# Mutating a minibinder against an anti-sigma factor

The target is an anti-sigma factor from Actinomycetes.

Target sequence: MSDDITGGPDADADETHGTDEIDGVSIELSNDEALVLFEWLAHRDEAGDLPLEDAAEQRVLSDIHAGLEIALEDALSPEYAELLAAARKNVRDAPQ

Starting 72-residue binder: SPRERYRRNALRLASNLEEYFRREGNDELERILEELAEIVENSDSEEVILEAYRIIKEIGKKYFKPVRIRIR

Predicted starting complex, target first:
């Protein structure tokens, strides 16, 4: 037990190759897209949700909602309504 | 109003993070979020509510990892 109590040998695993294999799906949104989706989810939560068929769906939506909120600085803005209106216009009018 | 939007958002985010940390077994962060939610719930001050909301978001940025959303 007097061996060096080192996780040190595992320092080589930090060569970062493991991070490429993190499971899951990544989604990339523009700030405008994220803001539009965030507001829609907030309204669904306030108004009574879509008819969800399973608790797993609620869990996934709650996680997405939280992730969007954490990433969006616009949620803190006193000009939120104006930022949202601009984001909606930009998403509606986006080429393609 | 901004105050009530911040309150609603903060309470919802705290609740979502509490559930996440409960499932992860992180009792310390779960308890911290409960305390922040109580502050948000009971305050009439927009500034207090906004600051608590910021703190909740920062906890999320540091510890909440179940989704990967990238803002470009």
């Amino acid at each position: 037990m007097s061996d060096d109590i080192t996780g040190g040998p595992d320092a080589d695993a930090d060569e970062t190759h493991g991070t490429d294999e993190i499971d899951g799906v990544s989604i990339e949104l523009s700030n405008d897209e994220a803001l539009v989706l965030f507001e829609w989810l907030a309204h669904r939560d306030e108004a009574g949700d879509l008819p969800l068929e399973d608790a797993a769906e609620q869990r996934v939506l709650s996680d997405i909602h939280a992730g969007l909120e954490i990433a969006l600085e616009d949620a803190l803005s006193p000009e939120y309504a104006e930022l949202l209106a601009a984001a909606r216009k930009n998403v509606r009018d986006a080429p393609q | 109003s901004p105050r009530e939007r911040y309150r609603r958002n903060a309470l919802r985010l705290a609740s979502n993070l509490e559930e996440y940390f409960r499932r992860e077994g992180n009792d310390e962060l779960e308890r911290i979020l409960e305390e922040l939610a109580e502050i948000v719930e009971n305050s009439d001050s927009e500034e207090v509510i906004l600051e608590a909301y910021r703190i909740i978001k920062e906890i999320g940025k540091k510890y909440f990892k179940p989704v990967r959303i990238r803002i470009r």

All structures and binding outcomes here are computed predictions, not assay measurements.

## R8D/V67L

If R8D/V67L is introduced into the binder, binding is predicted to weaken. R8, in helix 1, forms a salt bridge with target E46; D8 makes no stable contact, and binder R12 also loses its bonds to target H65 and E69. In the loop, L67 keeps V67's contacts with target D63 and I64, so the charge reversal is the likelier cause. The starting design remains the current lead.

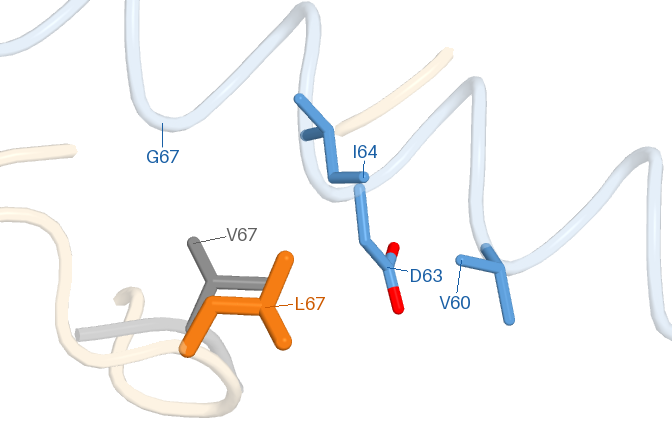
V67L beside target D63 and I64, with the old side chain gray, the new one orange and target residues blue. Dashes in these pictures mark polar contacts in a single prediction; only those that persist from model to model count as bonds in the text.

## L50V

L50V impairs predicted binding. Either residue only grazes target L76, but further along binder helix 3, Y53 loses contact with target A75 and K57 loses its hydrogen bond to the backbone of target I70. Valine, shorter and less suited to helices, may position these neighbors less well.

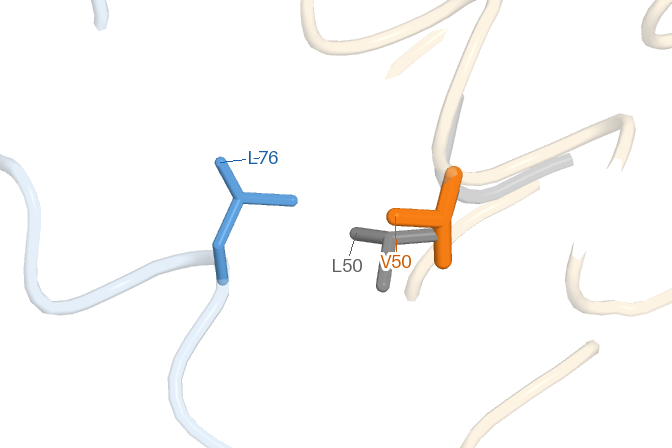
L50V near target L76.

## R68D

Once R68D is made, the binder is expected to grip more tightly. Both residues pair their backbone with target I27, joining the binder's strand to the target's. Aspartate gives up contact with target I22 but adds a hydrogen bond to target S26, which may explain the gain. This mutant becomes the current lead.

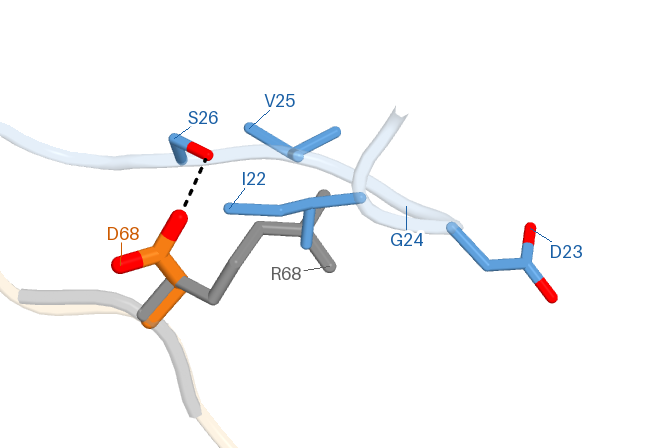
R68D with target I22, V25 and S26.

## R12N/N16H

Predicted binding after R12N/N16H is about the same. In helix 1, N12 loses arginine's bonds to target H65 and E69, and binder R8 lets go of target E46. H16 meanwhile lies against target S62, D63 and A66 and hydrogen bonds to D63. Gains and losses plausibly cancel, and neither mutation is kept.

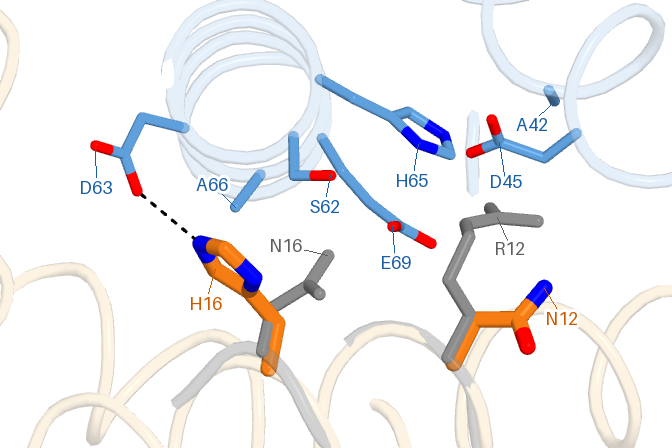
R12N and N16H with target S62, D63, H65, A66 and E69.

## D68K/I71V

What D68K/I71V does is reduce modelled binding. K68 touches target I22 but loses both the hydrogen bond to target S26 and the backbone pairing with I27. V71 keeps target N31 and trades A71 for A34. Looser strand pairing is a plausible cause, though the two mutations cannot be separated.

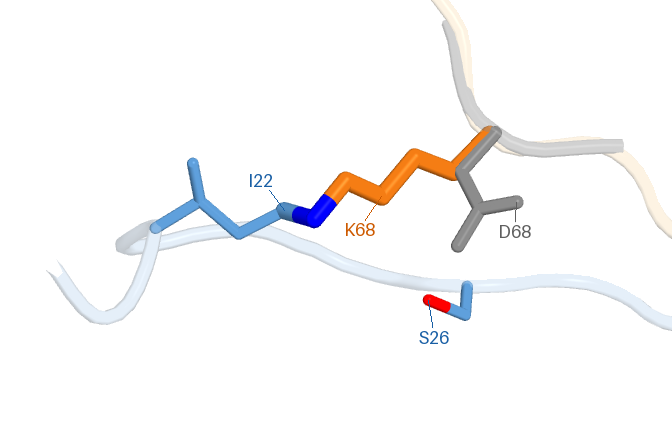
D68K with target I22 and S26.

## Y6R/R23Y

The model says Y6R/R23Y greatly weakens the interface. In helix 1, Y6 rests on target L76 and hydrogen bonds to its backbone, whereas R6 only skims the area. Binder K57 also loses its bonds to the backbone of target E69 and I70. Y23 still contacts target R59, without the like-charge pairing, so losing the tyrosine at 6 seems the more damaging change.

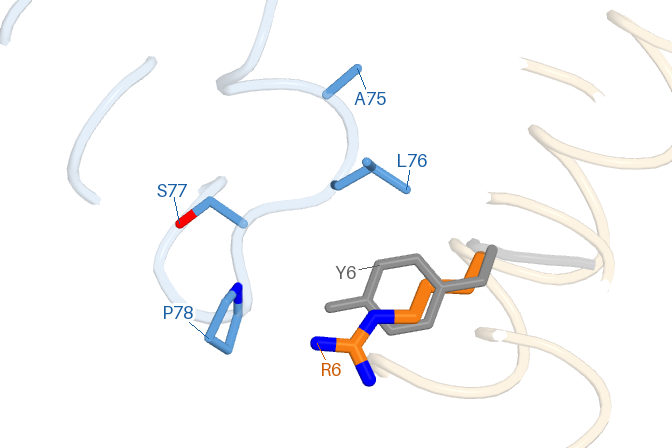
Y6R with target A75, L76, S77 and P78.

## K57R/P66A

If K57R/P66A is introduced, binding is predicted to improve. In helix 3, R57 keeps lysine's hydrogen bonds to the backbone of target E69, I70 and L72 and adds a salt bridge with E73. Its broad guanidinium group seems suited to engaging carbonyls and a carboxylate together. Binder A66, like the proline, touches target D63 and may relax the loop. Either could contribute, and both join R68D in the current lead.

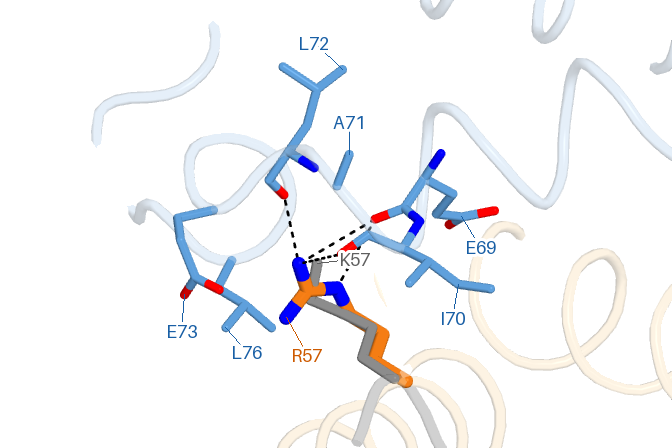
K57R with target E69, I70, L72, E73 and L76.

## N16T/D68H

N16T/D68H has little effect on predicted binding. T16 adds target A66 to its contact with S62. H68 loses the hydrogen bond to target S26 but still rests against it and keeps the backbone pairing with I27. Aspartate is therefore apparently not essential here. The current lead is unchanged.

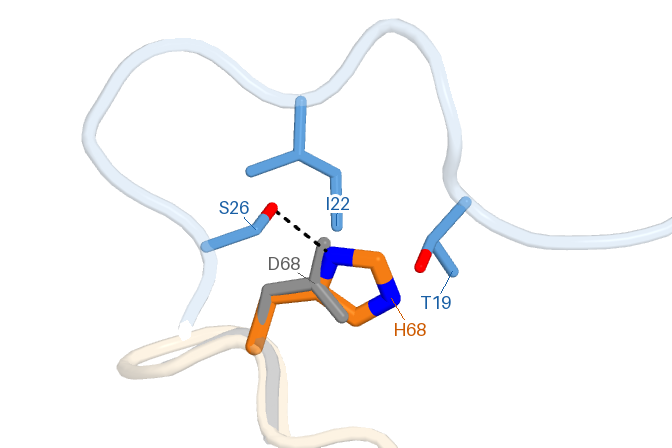
D68H with target T19, I22 and S26.

## R8V/L17G

Once R8V/L17G is made, the binder is expected to hold the target more loosely. V8 cannot form the salt bridge with target E46. L17 only brushes target A66 and I70, but glycine tends to destabilize helices, which might explain why binder N16 and R23 lose their contacts with target S62 and D63, respectively.

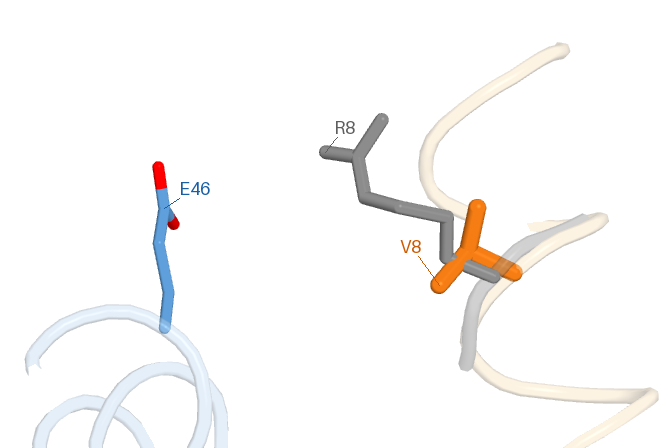
R8V with target E46.

## F64L

Modelled binding after F64L is about the same. In the loop before the strand, F64 covers target D63, A66, G67 and I70. Leucine retains A66 and I70, suggesting that a smaller hydrophobic side chain suffices on this helix face. The current lead keeps F64.

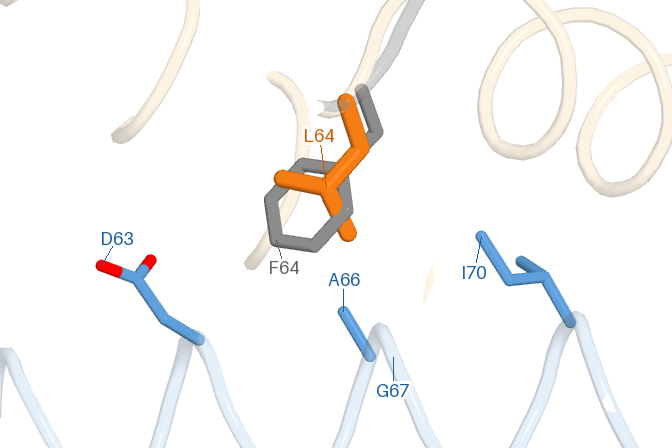
F64L with target D63, A66, G67 and I70.

## N9R/K61N

N9R/K61N reduces predicted binding. In helix 1, R9 reaches target F38 and Y80, forms a salt bridge with E39 and bonds to the backbone of A75, while binder R5 loses its own bond to A75. In helix 3, N61 keeps target I70 but loses the salt bridge with E73. With so much gained, the contacts do not clearly explain the decline.

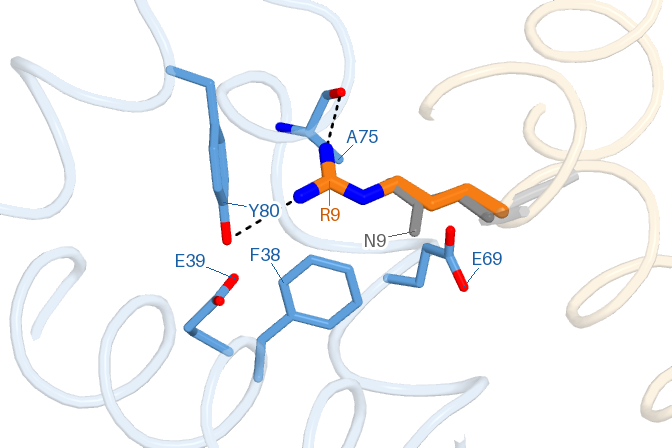
N9R with target F38, E39, A75 and Y80.

## K65S/R72E

The model says K65S/R72E leaves binding about as strong as before. Loop position 65 hardly meets the target with either residue. At the C-terminus, E72 loses the salt bridge with target E33 and puts a like charge near E28, yet keeps its backbone pairing with L29. The backbone seems to matter more than the side chain here. Neither mutation is kept.

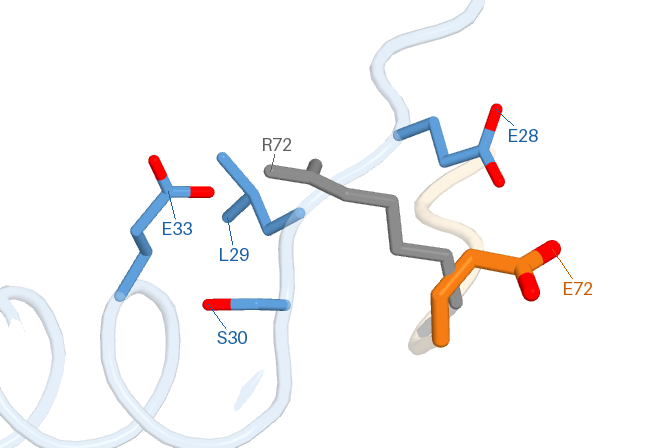
R72E with target E28, L29, S30 and E33.

## R12Q/R57D

If R12Q/R57D is introduced, binding is expected to weaken. Q12 bonds to the backbone of target A42 but loses the salt bridge with E69. D57 cannot donate side-chain hydrogen bonds to the carbonyls of target E69, I70 and L72, or pair with E73. Binder R5 also loses its backbone partners. Since R12N/N16H was tolerated, position 57 is the stronger suspect.

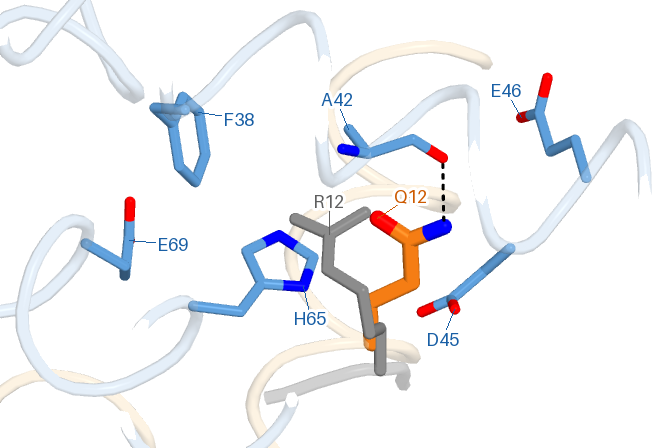
R12Q with target A42, D45, H65 and E69.

## K61E/R72S

K61E/R72S has little effect on modelled binding. The salt bridges with target E73 and E33 both disappear, but E61 still lies on target I70 and S72 still pairs with the backbone of target L29. Both bridges appear dispensable, which also makes the lost K61 bridge a poor explanation for N9R/K61N. The current lead stands.

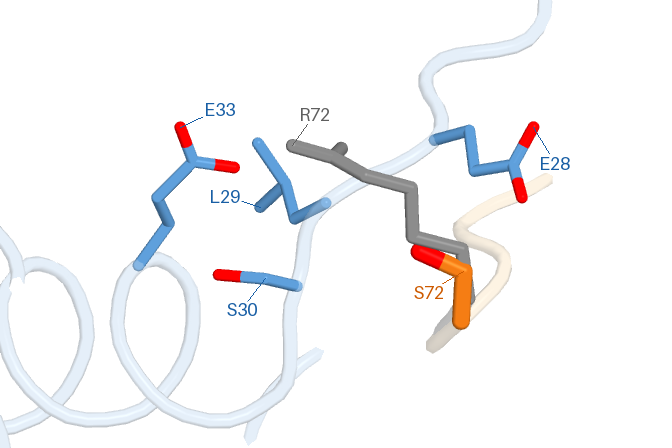
R72S with target E28, L29, S30 and E33.

## R5V/L17Q

Once R5V/L17Q is made, the predicted grip is looser. Near the start of helix 1, R5 hydrogen bonds to the backbone of target A75 and S77 and rests on Y80. Short, nonpolar valine does none of this. Q17 also gives up leucine's light contact with the target, so the cost may be shared.

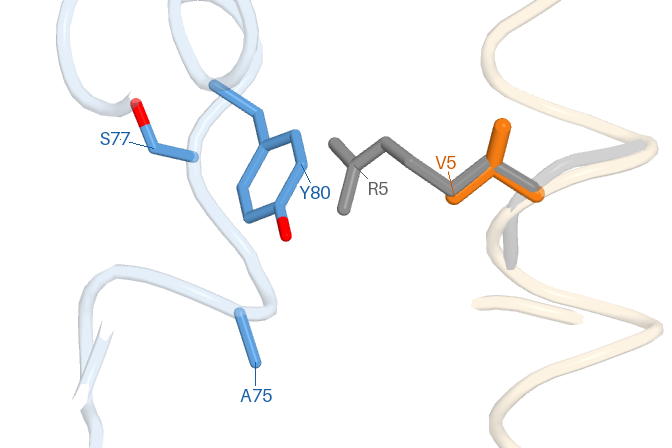
R5V with target A75, S77 and Y80.

## F64Y/I69G

Predicted binding after F64Y/I69G is weaker. Y64 keeps target A66 and I70 and adds hydrogen bonding to D63. G69 removes the strand side chain that sits against target I64, G67 and L68, and binder D68 loses its bond to target S26. Lost hydrophobic packing and a floppier strand are the likely causes.

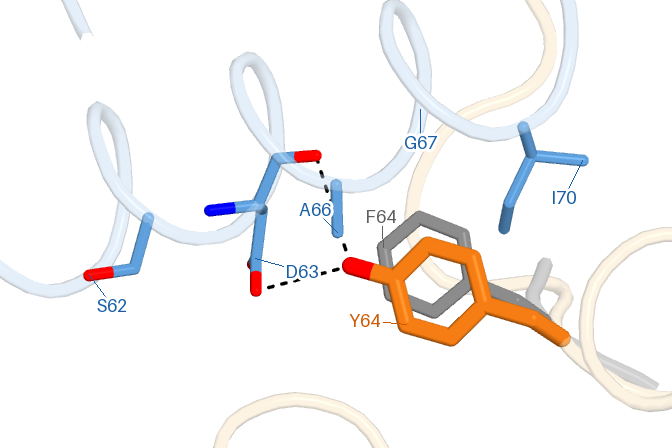
F64Y with target D63, A66, G67 and I70.

## R5A/R72Q

What R5A/R72Q does is lower predicted binding. A5 has no lasting contact with target A75, S77 or Y80. Q72 loses the salt bridge with target E33 but keeps its packing and its backbone pairing with L29. Glutamate and serine were tolerated at 72, so the evidence points to R5.

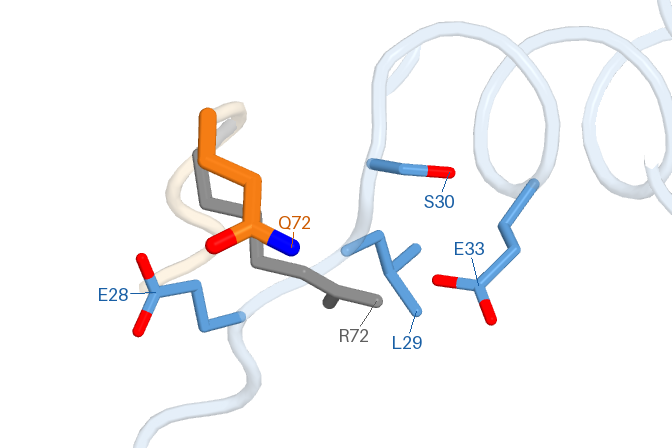
R72Q with target E28, L29, S30 and E33.

## R70K

The model says R70K leaves the interface essentially intact. Lysine preserves the backbone bonds to target I27 and L29 and the packing against E28, although binder I69 slips off target I64. This fits a strand position that works largely through its backbone. R70 stays in the current lead.

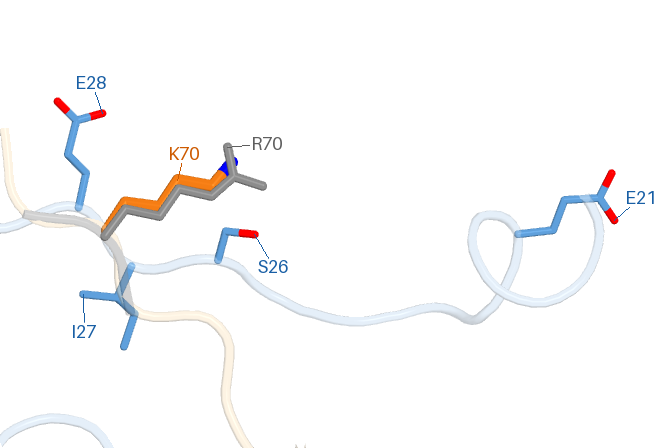
R70K with target S26, I27 and E28.

## R12Y/R57K

If R12Y/R57K is introduced, binding is predicted to weaken. Y12 touches target H65 but loses the hydrogen bond to it and the salt bridge with E69. K57 keeps the bonds to the target backbone but drops the salt bridge with E73. The result is consistent with a preference for arginine at 57, though Y12 may contribute.

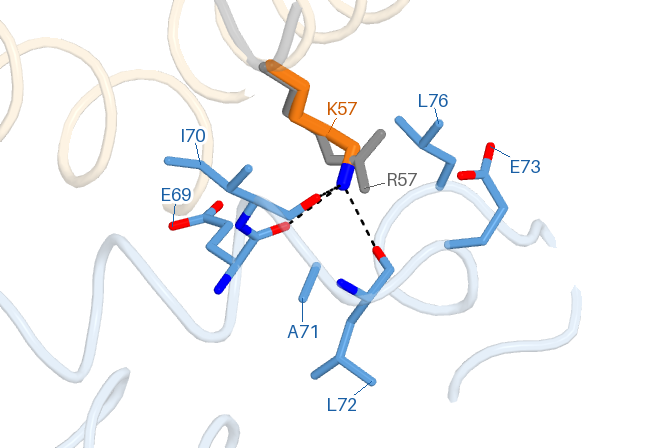
R57K with target E69, I70, L72, E73 and L76.

## The best design

The best design carries K57R/P66A/R68D and is predicted to bind far better than the starting design, with a confidently modelled interface.

Final sequence: SPRERYRRNALRLASNLEEYFRREGNDELERILEELAEIVENSDSEEVILEAYRIIREIGKKYFKAVDIRIR

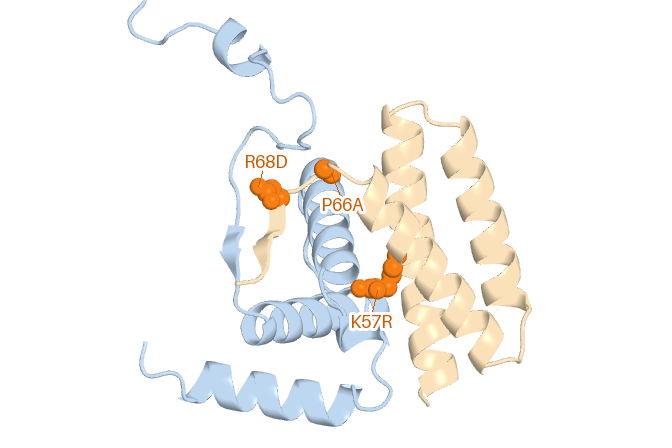
The final complex, with the target pale blue, the binder pale orange and side chains that differ from the start as orange spheres.

## What this target wants

The predictions favor hydrogen-bond donors aimed at the target's backbone from E69 to S77. On the binder, that means arginine at 5, tyrosine at 6 against target L76, and arginine at 57, which also reaches target E73. Binder R8 and R12 complement target E46 and E69, although their loss can apparently be offset. These positions were changed only in double mutants, so their individual weights are inferred.

They also favor a binder strand paired with target I27 and L29 through the backbone of positions 68, 70 and 72. Aspartate at 68 beats arginine, and histidine appears acceptable. Hydrophobic side chains suit binder 69, against target I64 and L68, and binder 64, against target A66 and I70, where phenylalanine or leucine serves. Binder positions 61, 65 and 72 appear permissive.

The predictions argue against short side chains at binder 5, 8 and 57, arginine at 6, lysine at 68, valine at 50, and glycine at 17 or 69. Although the target is acidic, adding positive charge does not by itself improve predicted binding; a charge seems to help only where it fits alongside existing contacts.